# Mutating a minibinder against a Bacillales heme-degrading domain-containing protein

Target sequence: MDLKSLELLEDELEFTSFSHQDALVIGNQIVQYAQENNVAVAVHIERNRVPVFTHLMDGTSEENYVWLFRKKRIVDHYNRSSAYIDQRFIQSGASHAEHSLLSTAEYQAVGGSIPIRVKGVGVVGSVTVGGLTGELDHAYAVEGIRLFLKGE

Starting minibinder: SKEESEKKLAELKEAAAEYEYELKNGPPGSPEQDAAFSELRDAMYAIEVLGDGKAFKEALKIVHKLLAN

Co-folded model of the target and the binder:
């Protein structure tokens, strides 16, 4: 996959502003979409290190909660989605753990975490989904953001 | 474009069929299974990048059946 295309997509997922109320709307949309597809997800949204939405659906556990933070920390570190970073290391053939020297217990380049990018400011937080595969977690997060931005 | 979305969706369906075949008929973790999964993932991201919401929702439905059980 072309990393430039993924980068451009993430740059298009840009907010004019991002409030705590926006996080409530996005988080609920993701949970509702998961309900419609009869799957269980964990959702965690942070703005400036403040948890502004967290919900773990029935069928998820503390394991899913811990994984949200492993993926979120990738966004915090690189200011890029955890799917982008995963793909970057897949394409290079390098191990993220070995290259970055970051703890694998705390950092996992697995899809599902999307930066909250605000025009004129930069990345201020993340929307993170867990409980499925990295690819599906990423898709749920993208869809939640896209639906919100389309309505904005 | 509509033509590009239709082409990428057809490629996704083909990749999905190949991955489903490898899941059913191959040993877990084989090189063939891994390659088929990589093609499926790449096809999904290619549709995501196009920005065609209808194509993306259809792609997600296909991938969901394979990856979410």
């Amino acid at each position: 996959m072309d990393l430039k295309s993924l980068e451009l997509l993430e740059d298009e997922l840009e907010f004019t502003s991002f409030s705590h109320q926006d996080a409530l709307v996005i988080g609920n949309q993701i949970v509702q979409y998961a309900q419609e597809n009869n799957v269980a997800v964990a959702v965690h949204i942070e703005r400036n290190r403040v948890p502004v939405f967290t919900h773990l659906m029935d069928g998820t556990s503390e394991e899913n909660y811990v994984w949200l933070f492993r993926k979120k920390r990738i966004v915090d570190h690189y200011n890029r989605s955890s799917a982008y970073i995963d793909q970057r290391f897949i394409q290079s053939g390098a191990s993220h753990a070995e290259h970055s020297l970051l703890s694998t217990a705390e950092y996992q380049a697995v899809g599902g975490s999307i930066p909250i990018r605000v025009k004129g400011v930069g990345v201020v937080g993340s929307v993170t989904v867990g409980g499925l595969t990295g690819e599906l977690d990423h898709a749920y997060a993208v869809e939640g953001i896209r639906l919100f931005l389309k309505g904005e | 474009s509509k033509e590009e979305s239709e082409k990428k969706l057809a490629e996704l369906k083909e990749a999905a069929a190949e991955y489903e075949y490898e899941l059913k008929n191959g040993p877990p973790g084989s090189p063939e299974q891994d390659a088929a999964f990589s093609e499926l993932r790449d096809a999904m991201y290619a549709i995501e990048v196009l920005g065609d919401g209808k194509a993306f929702k259809e792609a997600l439905k296909i991938v969901h059946k394979l990856l979410a059980n």

All structures and binding effects described here are computed predictions, not measurements.

## Trial 1: F56E

F56E, in the binder's helix 3, is expected to give a much weaker binder than the starting design, our first reference. F56 rests against target A139, whereas the glutamate variant cannot be placed with confidence. Trading a hydrophobic contact for a negative charge near target E143 may be the cause.

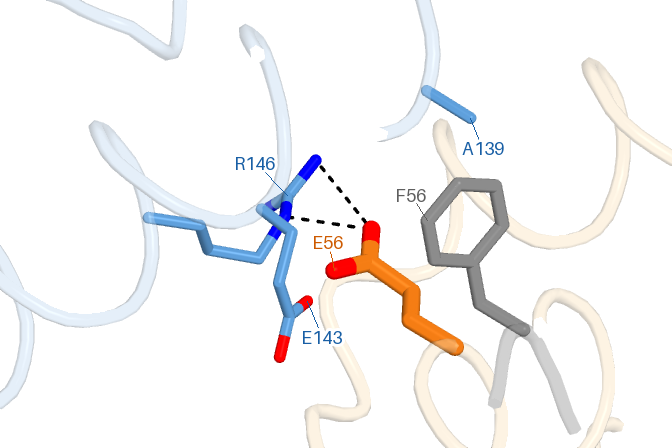
F56E near target A139, E143 and R146, with the old side chain gray, the new one orange and target residues blue. Here and below, any dashes link polar atoms that lie close in one sampled model; only those that persist from model to model count as bonds in the text.

## Trial 2: F56R

With F56R, predicted binding is essentially unchanged. Arginine gives up target A139 and forms a salt bridge with E143, but also lies against the positively charged R146. These effects may cancel, and the reference keeps F56.

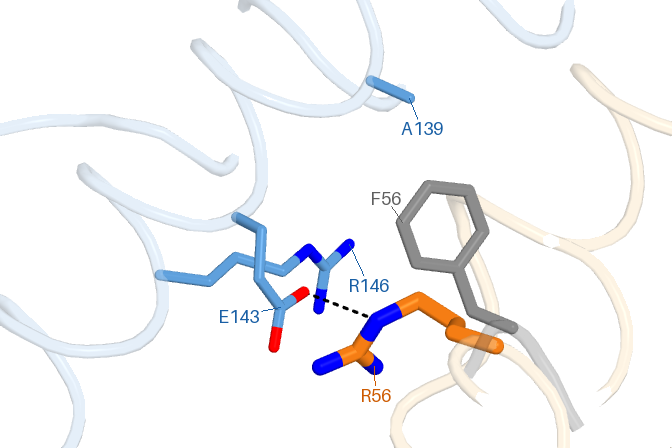
F56R with target A139, E143 and R146.

## Trial 3: H64T

H64T, further along helix 3, is expected to make a stronger binder and becomes the reference. Histidine packs against target V39, L136 and Y140 and hydrogen-bonds to Y140. Threonine keeps only the V39 contact and the hydrogen bond, while binder F56 gains target V142. The smaller polar residue may let the helix settle better.

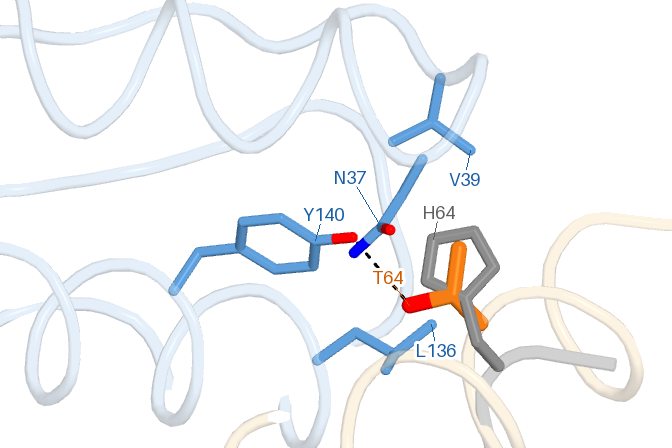
H64T among target N37, V39, L136 and Y140.

## Trial 4: D42W

A weaker binder is expected from D42W, in helix 2. Aspartate hydrogen-bonds to the backbone of target M1; tryptophan instead leans on M1 and D2. Binder R41, E48 and L67 also lose contacts, suggesting that the bulky ring disturbs the wider fit.

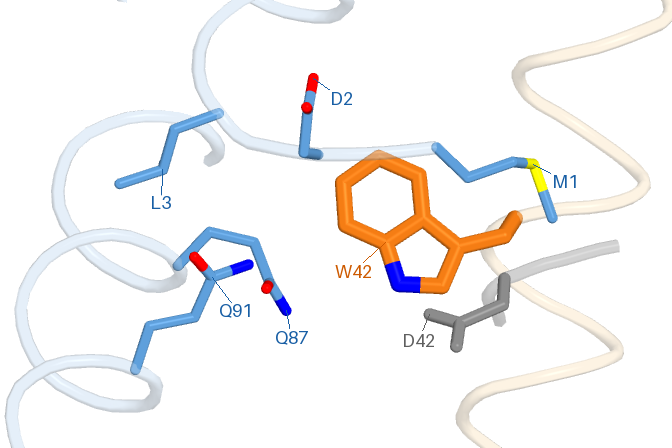
D42W near target M1, D2, L3 and Q87.

## Trial 5: E48L/K57E

E48L/K57E is expected to bind about as well as the reference and is not kept. In helix 2, leucine preserves packing on target L9 and V142 and adds R146, but loses glutamate's hydrogen bond to H138. In helix 3, E57 still contacts target Y33 but brings a like charge near E143. Their separate effects are unknown.

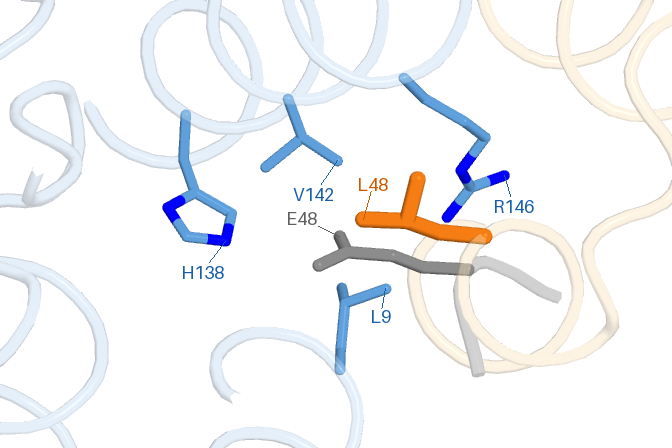
E48L with target L9, H138, V142 and R146.

## Trial 6: E48F

E48F makes no appreciable difference to predicted binding, so E48 stays. The ring packs against target L9, V142 and R146, but the hydrogen bonds to H138 and R146 disappear. Added packing may merely compensate for lost polar contacts.

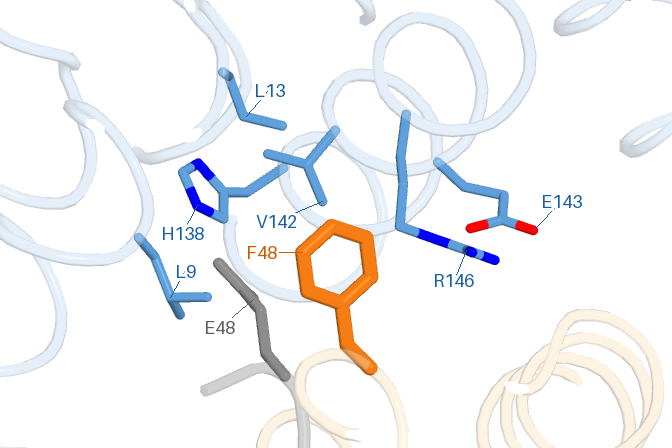
E48F near target L9, H138, V142 and R146.

## Trial 7: T64I

T64I is expected to be a much weaker binder. Isoleucine touches target N37, L136 and Y140 in place of V39, but cannot hydrogen-bond to Y140. Both histidine and threonine make that bond, so a polar group probably matters here.

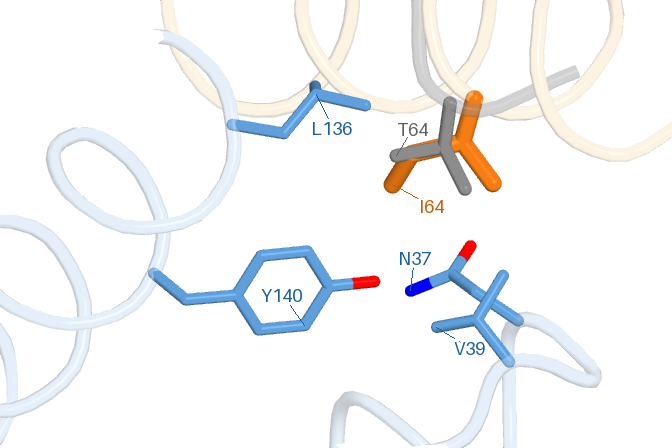
T64I among target N37, V39, L136 and Y140.

## Trial 8: R41Y/E48Y

Together, R41Y/E48Y are expected to yield a weaker binder. In helix 2, Y41 retains arginine's contact with target E135 and adds M1. Y48 keeps only target L9, losing V142 and the hydrogen bonds to H138 and R146. Those losses are a plausible cause, though neither mutation is tested alone.

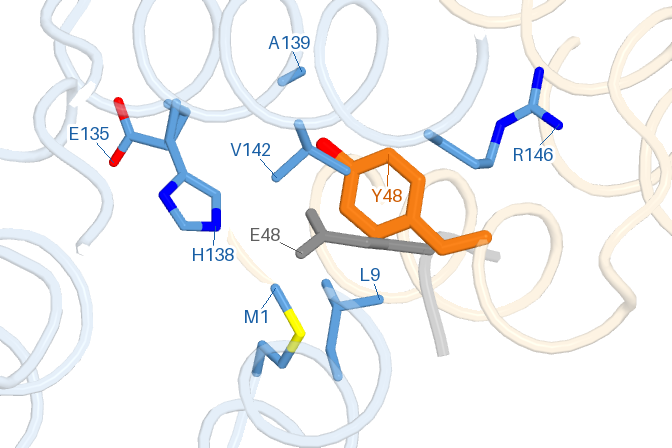
E48Y near target L9, H138, V142 and R146.

## Trial 9: Y45S/E48K

Y45S/E48K is also expected to be a weaker binder. The pose changes: serine makes no lasting contact where tyrosine covered target M1 and L6, and K48 exchanges glutamate's contacts for a salt bridge with target E12. That pairing apparently cannot replace what the two mutations remove from helix 2.

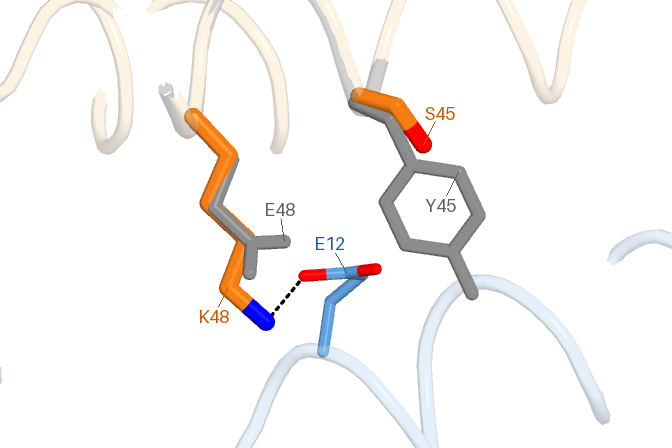
Y45S/E48K with target E12, the old binder overlaid on the new pose.

## Trial 10: F56R

Applied to the reference carrying T64, F56R is expected to give a stronger binder and is carried forward. Phenylalanine's packing on target A139, V142 and E143 gives way to a salt bridge with E143 and contact with R146. Arginine has the same partners as in trial 2, so its contacts do not explain the different outcome. A mutation's value can depend on its background.

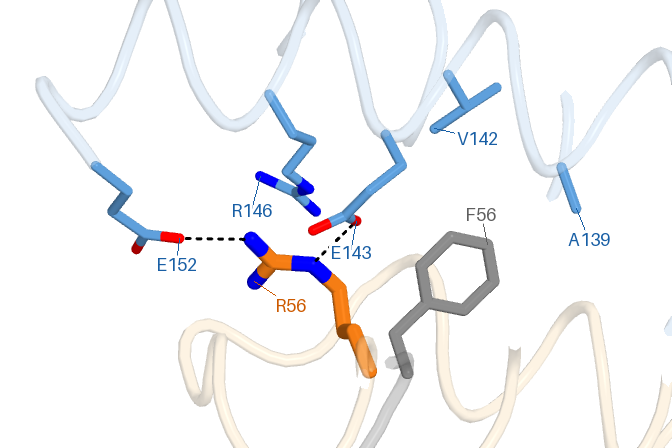
F56R with target A139, V142, E143 and R146.

## Trial 11: V49Y

V49Y, near the end of helix 2, is expected to produce a stronger binder and joins the reference. Valine packs only on target L9. Tyrosine also reaches E10, L13 and V142 and hydrogen-bonds to H138, while the backbone bond to R146 persists. The larger ring seems to fill a mostly hydrophobic patch and supply a polar partner for its histidine.

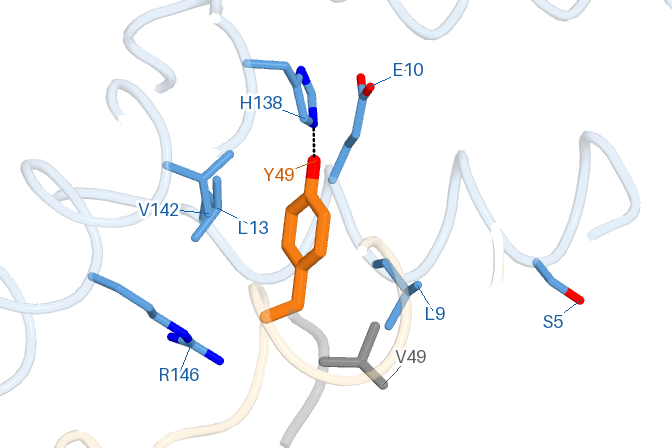
V49Y among target L9, E10, L13, H138, V142 and R146.

## Trial 12: E48F/K61S

E48F/K61S is expected to be a stronger binder, and both mutations are kept. F48 retains target A139, loses V142 and the bond to H138, and gains a backbone hydrogen bond to R146. In helix 3, S61 only grazes target N37, as lysine did. Binder L50, G51 and L60 gain contacts with target L9, R146 and Y33, respectively. With Y49 now bonding to H138, E48 may be dispensable, but neither mutation can be credited alone.

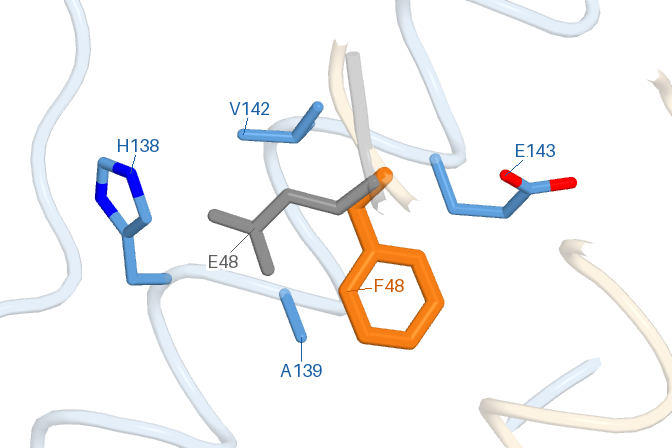
E48F with target H138, A139, V142 and E143.

## Trial 13: Y49F

Y49F is expected to leave a weaker binder. Phenylalanine preserves the packing on target L9, E10, L13 and V142, but touches H138 without hydrogen-bonding to it. Since only a hydroxyl is removed, that bond likely contributes to tyrosine's advantage.

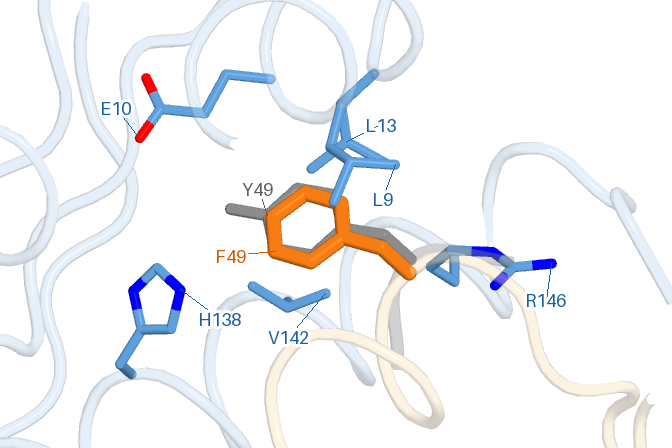
Y49F among target L9, E10, L13, H138, V142 and R146.

## Trial 14: L50P

A much weaker binder is expected with L50P, at the end of helix 2. Proline abandons leucine's contact with target L9 and only brushes R146. Binder G51 loses its backbone bond to R146, and K57 its salt bridge with target E36. Proline's rigid backbone may distort the turn into the following loop.

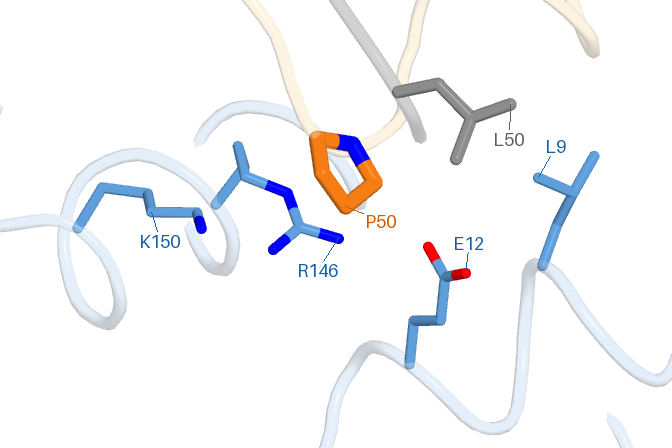
L50P near target L9, E12 and R146.

## Trial 15: Y49P

Y49P is likewise expected to be a much weaker binder. The backbone bond to target R146 survives, but all of tyrosine's packing and its bond to H138 vanish. Contacts from binder L50 and G51 also shift, suggesting that proline reshapes the helix end as well as vacating the patch.

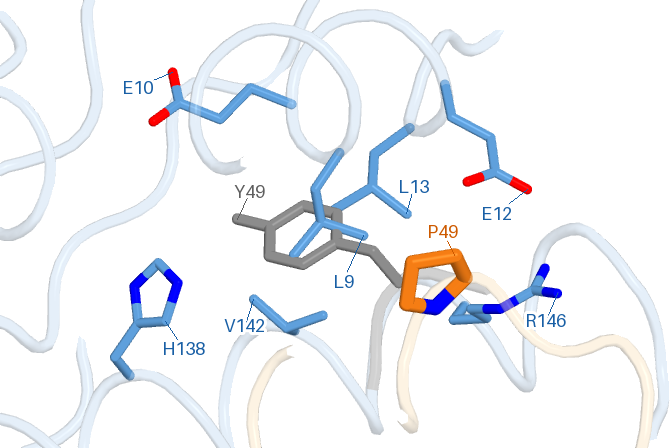
Y49P near target L9, E10, L13, H138, V142 and R146.

## Trial 16: L50Q

L50Q is expected to be neither a stronger nor a weaker binder, and L50 stays. Glutamine packs on target L9 as leucine does. Tolerance of a polar residue supports the idea that proline's problem here is its shape.

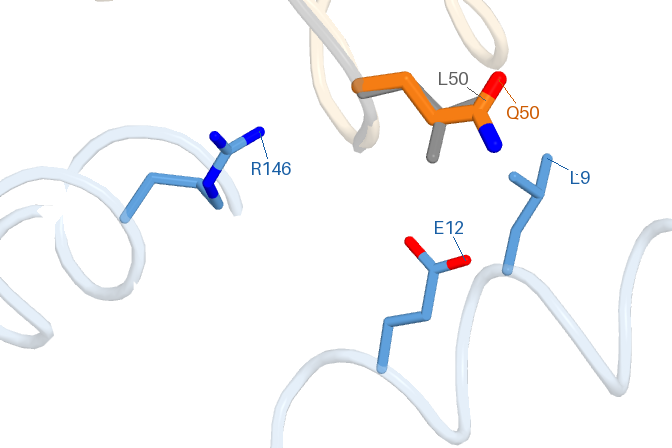
L50Q with target L9, E12 and R146.

## Trial 17: M44D

M44D, in helix 2, is expected to make a much weaker binder. Methionine lies against target E135, while aspartate holds no stable contact. A short acidic side chain probably both loses that packing and is repelled by the glutamate.

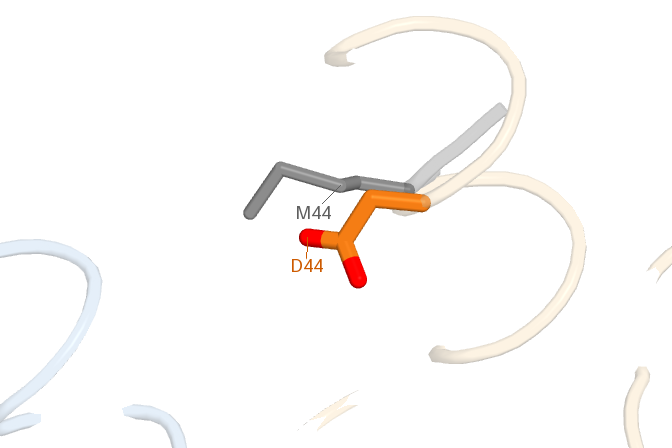
M44D, with the old binder overlaid on the new pose and no target residue close enough to draw.

## The final design

The best design is the reference from trial 12, carrying E48F/V49Y/F56R/K61S/H64T. It has a confidently modelled interface and is expected to be a much stronger binder than the start.

Final sequence: SKEESEKKLAELKEAAAEYEYELKNGPPGSPEQDAAFSELRDAMYAIFYLGDGKARKEALSIVTKLLAN

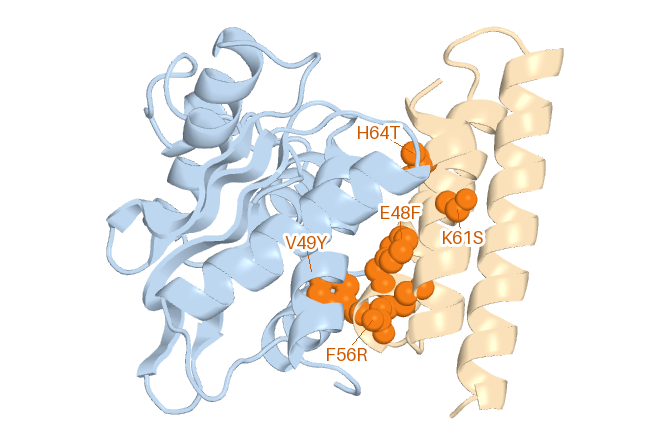
The final complex, with the target pale blue, the binder pale orange and side chains that differ from the start as orange spheres.

## What this target wants

The predictions favor hydrophobic packing from helices 2 and 3, combined with well-placed polar groups. Binder position 49 does best with tyrosine, covering target L9, L13 and V142 and hydrogen-bonding to H138. Position 64 favors a small polar residue, threonine, bonding to target Y140. Arginine at 56 pairs with target E143, although its benefit appears only with T64 present.

Around these, the models support keeping binder M44 against target E135, D42 by M1, and an aromatic Y45 over M1 and L6. Binder L60, V63 and L67 cover target Y33, A139, Y140 and L136, but are never varied. Phenylalanine suits position 48 alongside Y49 and S61, and position 50 accepts leucine or glutamine.

The predictions disfavor acidic residues at 44 and 56, which face target glutamates, along with tryptophan at 42 and loss of the hydrogen bonds at 49 and 64. They also disfavor proline at 49 or 50, where the binder's backbone meets target R146.